The binder covers a stretch of beta strands on holo-[acyl-carrier-protein] synthase, where hydrophobic and polar side chains lie beside a lysine from a nearby helix. All structures and binding outcomes here come from computation, not measurement.

Target sequence: MSEPMGIIGLGTDIVDVARLTRLIERGGPRFLERWFRASELEIRPGGSEALHVAALLATKEATVKALRVSANGPVPWRDIEVTLQPGLSLHGRLRALAAERGACAFRVSMAQTPDHAMATVVALSKADQARL

Starting minibinder, 69 residues: DEELINRAISLVFENVKEEKIKSKEHIILTVFKAVTVALEANNGAPLTEKEKKKILKRAKKAVKKFLKS

Co-folded model of the target and the binder:
């Protein structure tokens, strides 16, 4: 009695919070603008900005791995929009790539400690029932 | 699905090597979470607490073996 969705991609990523902090310091506002939409950067009162950004980054990296995005060019990071439920929406070229590969849904798992953020992304196809 | 579990574990171990993660507890957590979300996506339903306990034991065993290699 399973509900058939085909897994067509799986990616994981782990982000070191201290290293991310140094990247933000080196890259300044342009680093954040390159990777994130303003809506993604809205931080809840009392939350850690670095840990929040690390979770977003890990999710975007895991998505690239799950879709097997080519290393032959810049990744349009802002086209991976991460939500806090958690989930994601794809835009632009990455939406087109996902469609080409049959990915119609994504599942996101996030975890974190004070030192690291982790994400796992599963890309799912609309699997028709097997006709066996 | 055994193949799916092994794939999730392998991907996590690649990340651990890349990031040079040394904390056994962090590696176990990462394996556990990756396997869990993969199985839940595959099944279309949440895992039970009993199933999660089995996955955690599996994750601990895999990480112990990985750290010895």
């Amino acid at each position: 009695m399973s509900e058939p969705m085909g897994i067509i991609g799986l990616g994981t990523d782990i982000v070191d919070v201290a290293r991310l902090t140094r990247l933000i310091e080196r890259g300044g506002p342009r680093f954040l603008e390159r990777w994130f939409r303003a809506s993604e950067l809205e931080i809840r009162p009392g939350g850690s900005e670095a840990l929040h950004v690390a979770a977003l980054l890990a999710t975007k990296e895991a998505t690239v791995k799950a879709l097997r995005v080519s290393a032959n060019g810049p990744v349009p990071w802002r086209d991976i929009e991460v939500t806090l439920q958690p989930g994601l929406s794809l835009h632009g070229r990455l939406r087109a790539l996902a469609a080409e590969r049959g990915a119609c849904a994504f599942r996101v798992s996030m975890a974190q400690t004070p030192d690291h953020a982790m994400a796992t992304v599963v890309a799912l196809s609309k699997a028709d029932q097997a006709r066996l | 699905d055994e193949e799916l579990i092994n794939r999730a574990i392998s991907l996590v171990f690649e990340n651990v090597k890349e990031e040079k993660i040394k904390s056994k507890e962090h590696i176990i957590l990462t394996v556990f979470k990756a396997v869990t979300v993969a199985l839940e996506a595959n099944n279309g339903a949440p895992l039970t607490e009993k199933e999660k306990k089995k996955i955690l034991k599996r994750a601990k065993k895999a990480v112990k073996k990985f750290l010895k290699s």

The binder meets the target through its first two helices and the loop between them. Each step alters the parent sequence, the best design so far, and is compared with it.

The first step substitutes A to M at position 38, in helix 2, and the predicted effect on affinity is detrimental. Alanine grazes target I7, L10 and V122. Methionine rests against I7, but binder T30 loses contact with target I14, suggesting that the added bulk shifts the helix.

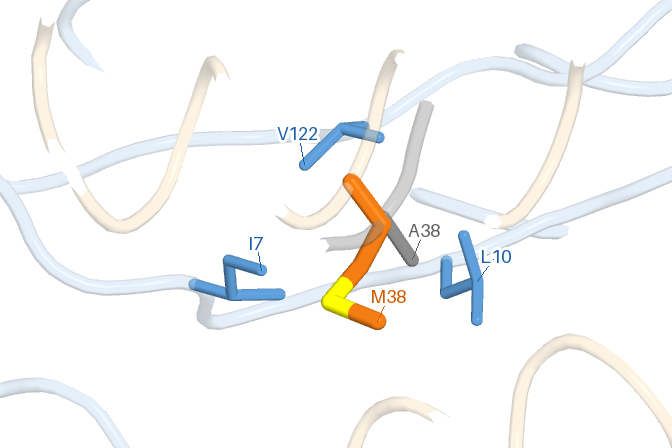
A to M at position 38, with the old side chain gray, the new one orange and target I7, L10 and V122 blue. In every panel, a dashed line is a polar contact in that particular model; the text follows the consensus of the predictions, so the two can differ.

L to F at position 11, in helix 1, is expected to weaken the complex. Both side chains touch target L10, but binder N15 loses a hydrogen bond to target T12, and binder E19 its salt bridge to target R19. The ring may nudge the helix out of place.

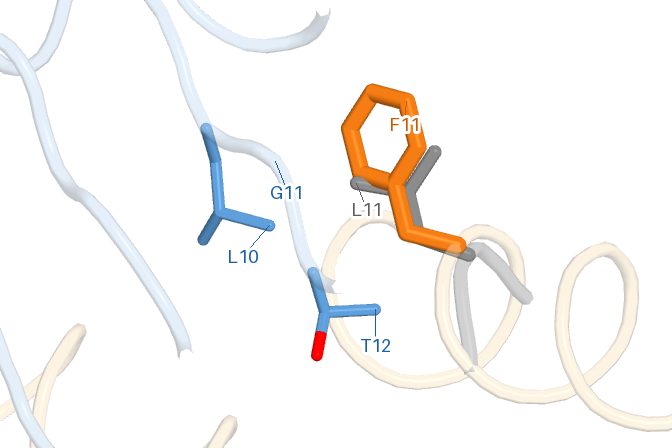
L to F at position 11, with target L10, G11 and T12.

With N to D at position 15, in helix 1, predicted binding is greatly improved. Asparagine hydrogen-bonds to target T12 and K65. Aspartate keeps a bond to T12, forms a salt bridge with K65 and bonds to the backbone of target D13, while binder L11 gains a backbone hydrogen bond to T12. These gains apparently outweigh the nearby negative charge of D13. This variant becomes the parent sequence.

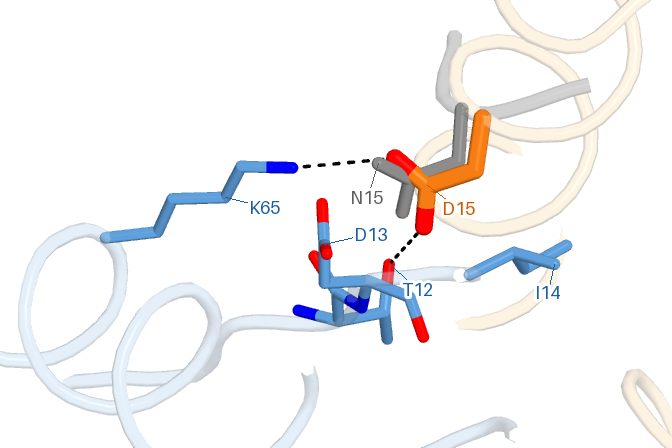
N to D at position 15, with target T12, D13, I14 and K65.

In the presence of E to Q at position 19, in helix 1, modelled binding appears unaffected. Glutamine still touches target I14. It gives up the salt bridge to target R19 but also removes a like charge near target D16, and the two effects may cancel. The parent sequence keeps E19.

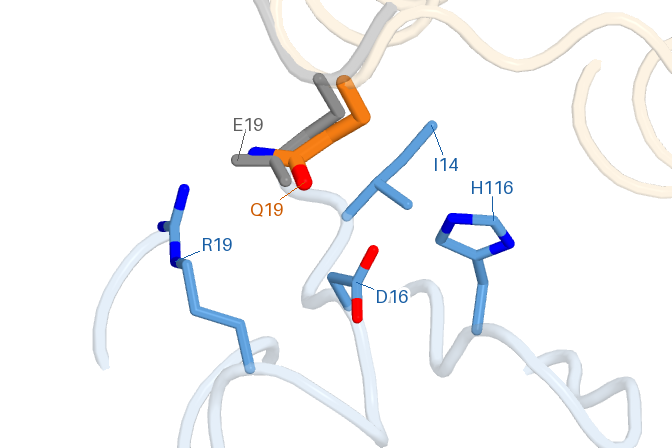
E to Q at position 19, with target I14, D16, R19 and H116.

According to the prediction, I to Q at position 21 with V to Y at position 37 makes the binder far worse at holding the target. The loop isoleucine lies against target I14 and H116, and the helix 2 valine against target S109 and T120. The variant cannot be placed reliably, and neither substitution can be blamed alone.

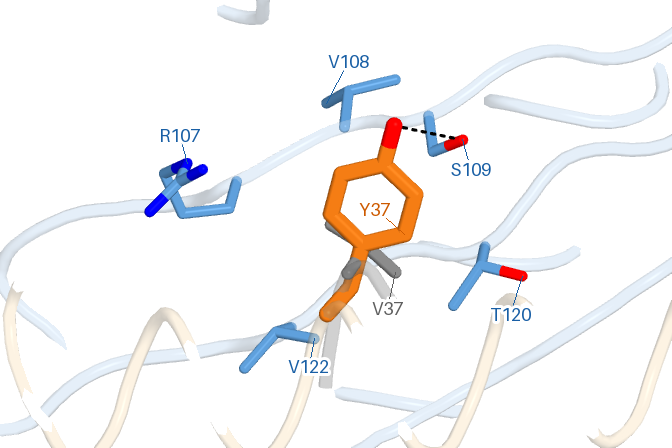
V to Y at position 37, with target R107, S109, T120 and V122.

The binder is altered by I to V at position 21 and A to S at position 34, and its predicted grip tightens. Valine preserves the loop's contacts with target I14 and H116. Serine, in helix 2, sits against target T120 as alanine does and adds a hydrogen bond to it. That bond may help, though its contribution is not isolated. Both substitutions enter the parent sequence.

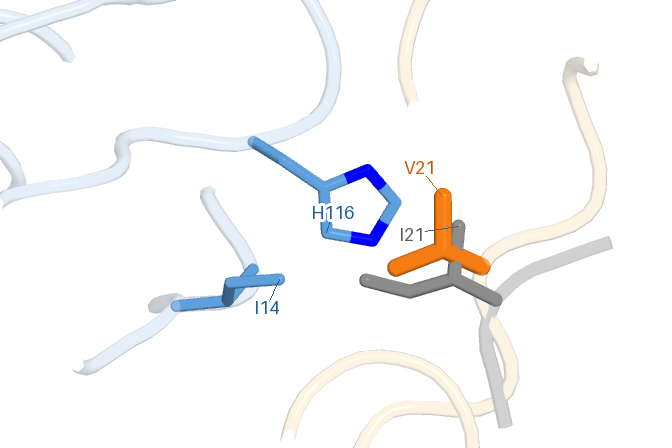
I to V at position 21, with target I14 and H116.

For L to Q at position 11 with V to F at position 21, the computed effect on affinity is strongly detrimental. Glutamine retains leucine's contacts and adds hydrogen bonds to the backbone of target L10 and T12. Phenylalanine keeps target H116 but trades I14 for M118. Burying a polar group or enlarging the loop residue could each be costly.

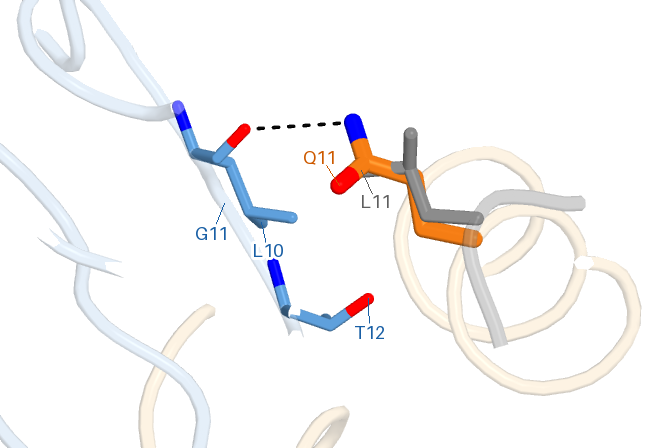
L to Q at position 11, with target L10, G11 and T12.

L to F at position 11 with D to V at position 15 is expected to weaken the complex greatly. No dependable binding arrangement emerges. Phenylalanine is already unfavorable alone in an earlier parent sequence, and valine cannot reproduce aspartate's hydrogen bonds or its salt bridge to target K65.

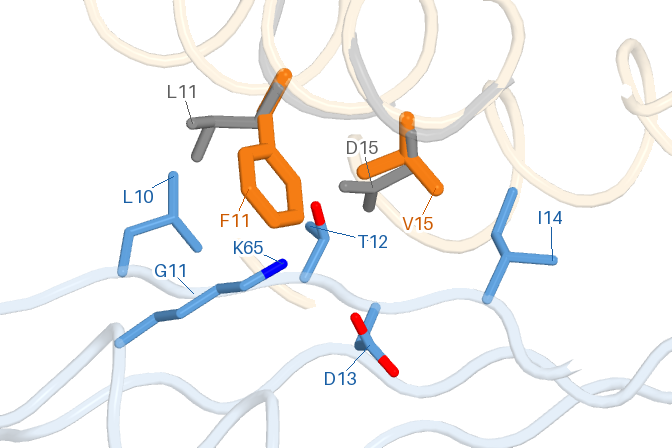
L to F at position 11 and D to V at position 15, laid onto the earlier design's pose, with target L10 through I14 and K65.

With N to Q at position 42, in helix 2, predicted binding holds steady. Asparagine leans on target I7, while glutamine only brushes target M5 and I7, so this contact probably contributes little. The parent sequence keeps N42.

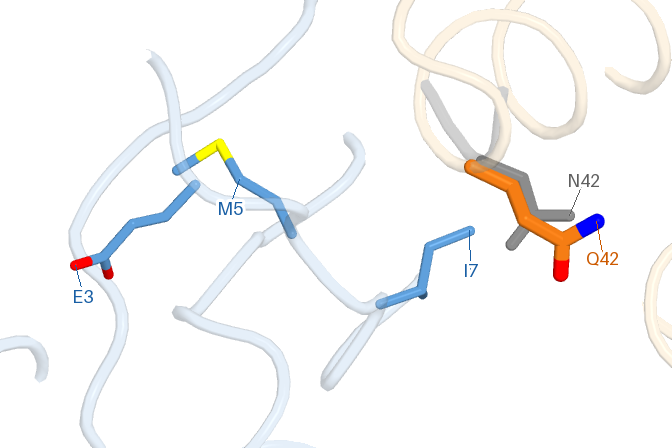
N to Q at position 42, with target E3, M5 and I7.

In the presence of A to K at position 38, modelled binding appears sharply diminished. The binder's placement becomes uncertain. A long, charged side chain plausibly suits neither the space nor the hydrophobic chemistry around target I7, L10 and V122.

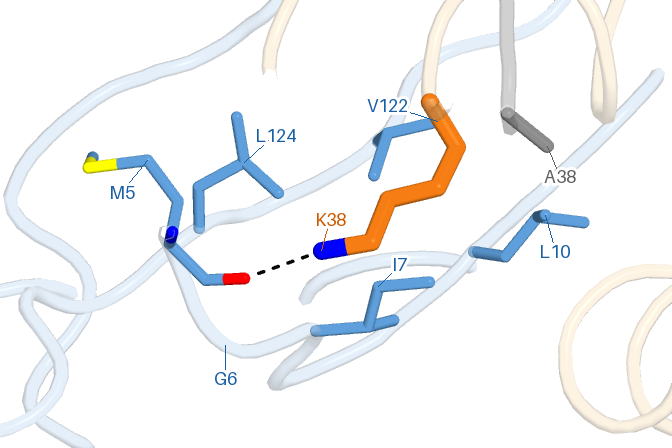
A to K at position 38, with target I7, L10, V122 and L124.

According to the prediction, E to P at position 19 makes the binder much worse at holding the target. Unlike glutamate, proline has no consistent target contact. Binder L11 also stops resting against target T12, and binder V21 against target H116. Proline lacks a backbone amide hydrogen and may distort the end of helix 1.

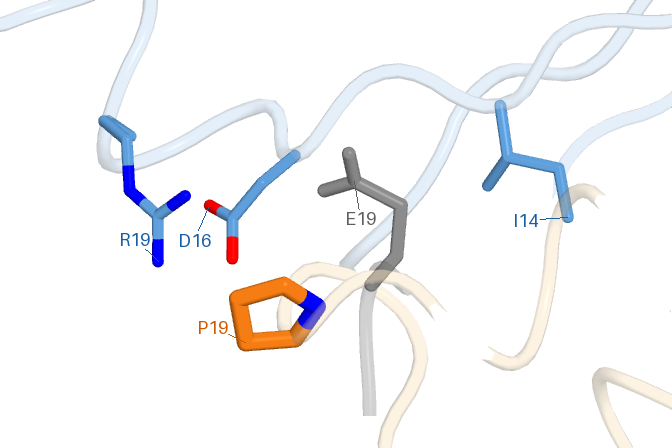
E to P at position 19, with target I14, D16 and R19.

The binder is altered by V to L at position 21 and K to L at position 33, and its predicted grip loosens greatly. The loop keeps target H116 but loses I14. In helix 2, lysine lies against target A111, whereas leucine only skims target S109 and A111. Either loss may matter.

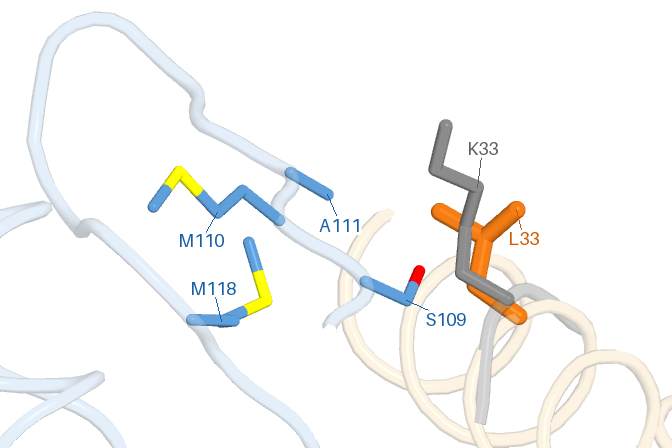
K to L at position 33, with target S109, M110, A111 and M118.

For A to D at position 41 with N to H at position 42, the predicted effect on affinity is severely detrimental. In helix 2, alanine nestles against target R107, V122 and L124, and asparagine against target I7. The variant yields no trustworthy complex. A carboxylate beside hydrophobic residues is a possible cause, but histidine may contribute.

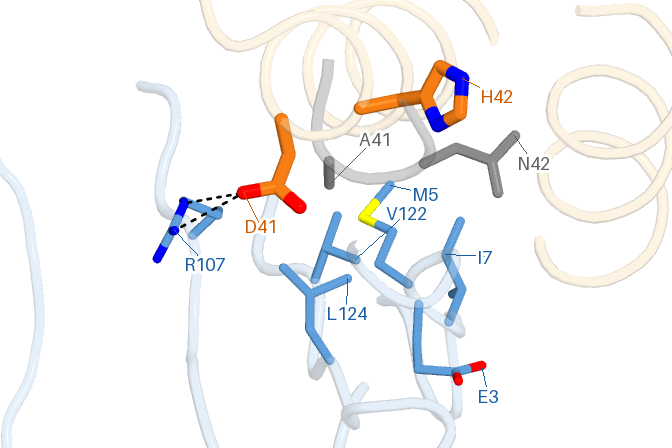
A to D at position 41 and N to H at position 42, with target I7, R107, V122 and L124.

A to N at position 38 is expected to weaken the complex markedly. Its contacts cannot be modelled reliably. Asparagine is neutral, so extra size and polarity seem enough to disturb the fit where alanine faces target I7, L10 and V122.

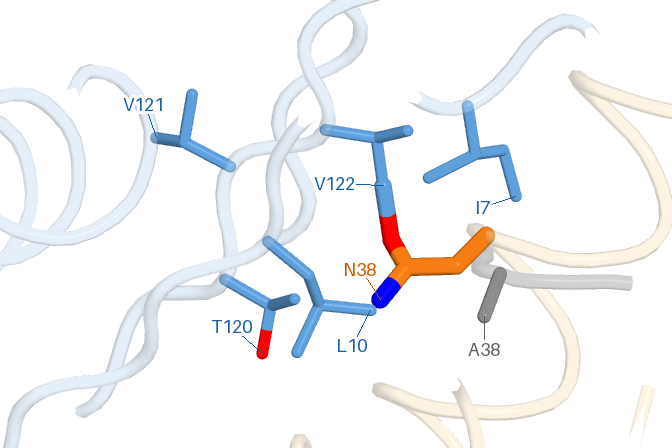
A to N at position 38, with target I7, L10, T120 and V122.

With H to F at position 26, in helix 2, predicted binding is improved. Histidine touches only target T113, while phenylalanine also reaches target I14, H116, A117 and M118. The larger, nonpolar ring seems to fill this partly hydrophobic patch more completely. F26 joins the parent sequence.

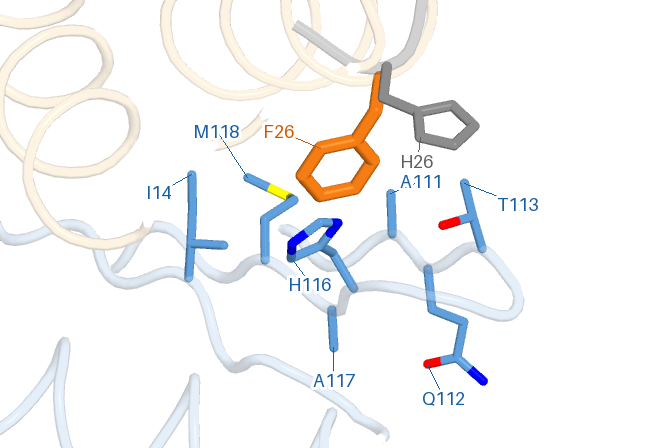
H to F at position 26, with target I14, T113, H116, A117 and M118.

In the presence of S to G at position 10, in helix 1, modelled binding appears unaffected. Neither residue makes lasting contact with the target, which probably explains the tolerance. The parent sequence keeps serine.

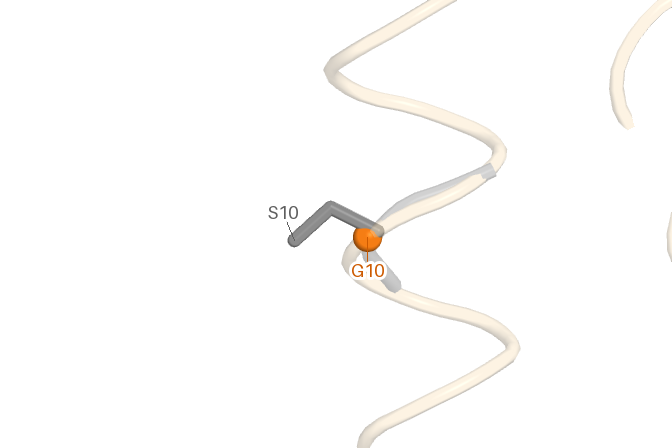
S to G at position 10, with no target residue close enough to be drawn.

According to the prediction, A to D at position 38 leaves the binder far less able to hold the target. Alanine lightly contacts target I7 and V122, while the variant has no reliable placement. Stripping water from a carboxylate against these hydrophobic residues is likely expensive.

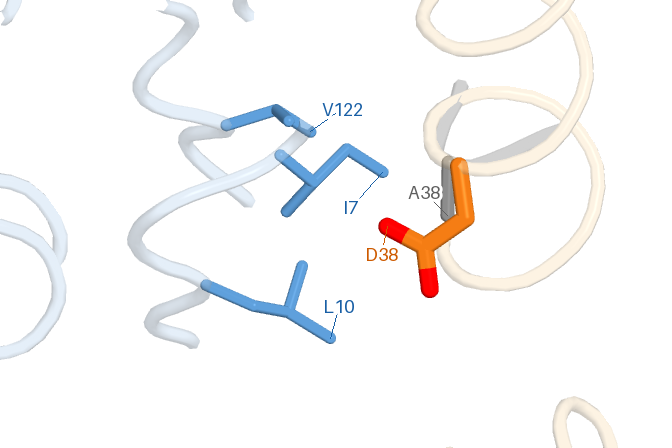
A to D at position 38, laid onto the earlier design's pose, with target I7, L10 and V122.

The binder is altered by E to N at position 19 and S to T at position 34, and its predicted grip stays about as it was. Asparagine still touches target I14 and adds a hydrogen bond to its backbone. Threonine preserves serine's contact and hydrogen bond with target T120. The contacts do not explain why the extra bond brings no gain, and neither substitution is kept.

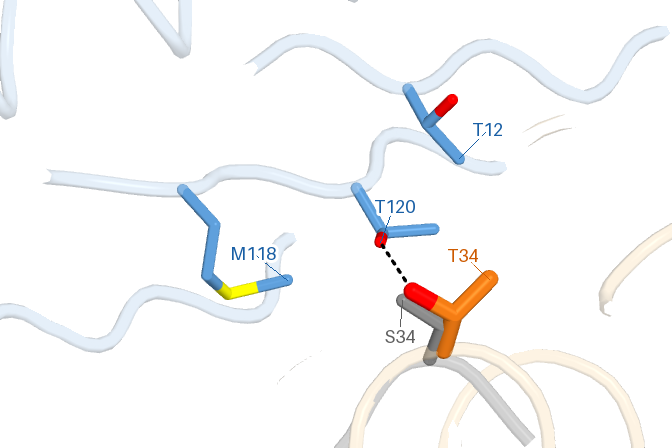
S to T at position 34, with target T12, M118 and T120.

The best design carries N to D at position 15, I to V at position 21, H to F at position 26 and A to S at position 34. It is predicted to bind far better than the start, with a confidently modelled interface.

Final sequence: DEELINRAISLVFEDVKEEKVKSKEFIILTVFKSVTVALEANNGAPLTEKEKKKILKRAKKAVKKFLKS

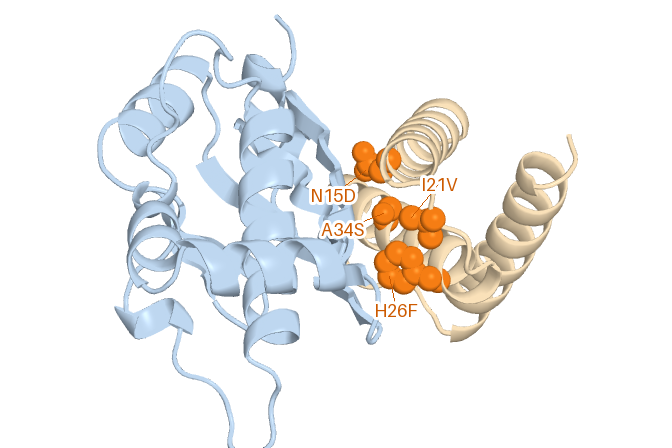
The final complex, with the target pale blue, the binder pale orange and side chains that differ from the start as orange spheres.

Against this target, the predictions favor aspartate at binder position 15, pairing with target K65 and hydrogen-bonding to T12 and D13, alongside leucine at position 11 against target L10 and T12. They favor phenylalanine at position 26 for the patch around target I14 and M118. Valine at position 21, touching target I14, and serine at position 34, bonding to target T120, are favored as a pair.

Binder position 38 fares best as alanine, with every larger replacement tried weakening predicted binding, especially the polar and charged ones. Binder K33, V37 and A41 are sensible to retain, though they are changed only in combinations. Positions 10, 19 and 42 tolerate modest changes. The predictions argue against proline at position 19, phenylalanine at position 11, and combinations that pull the binder's loop away from target I14.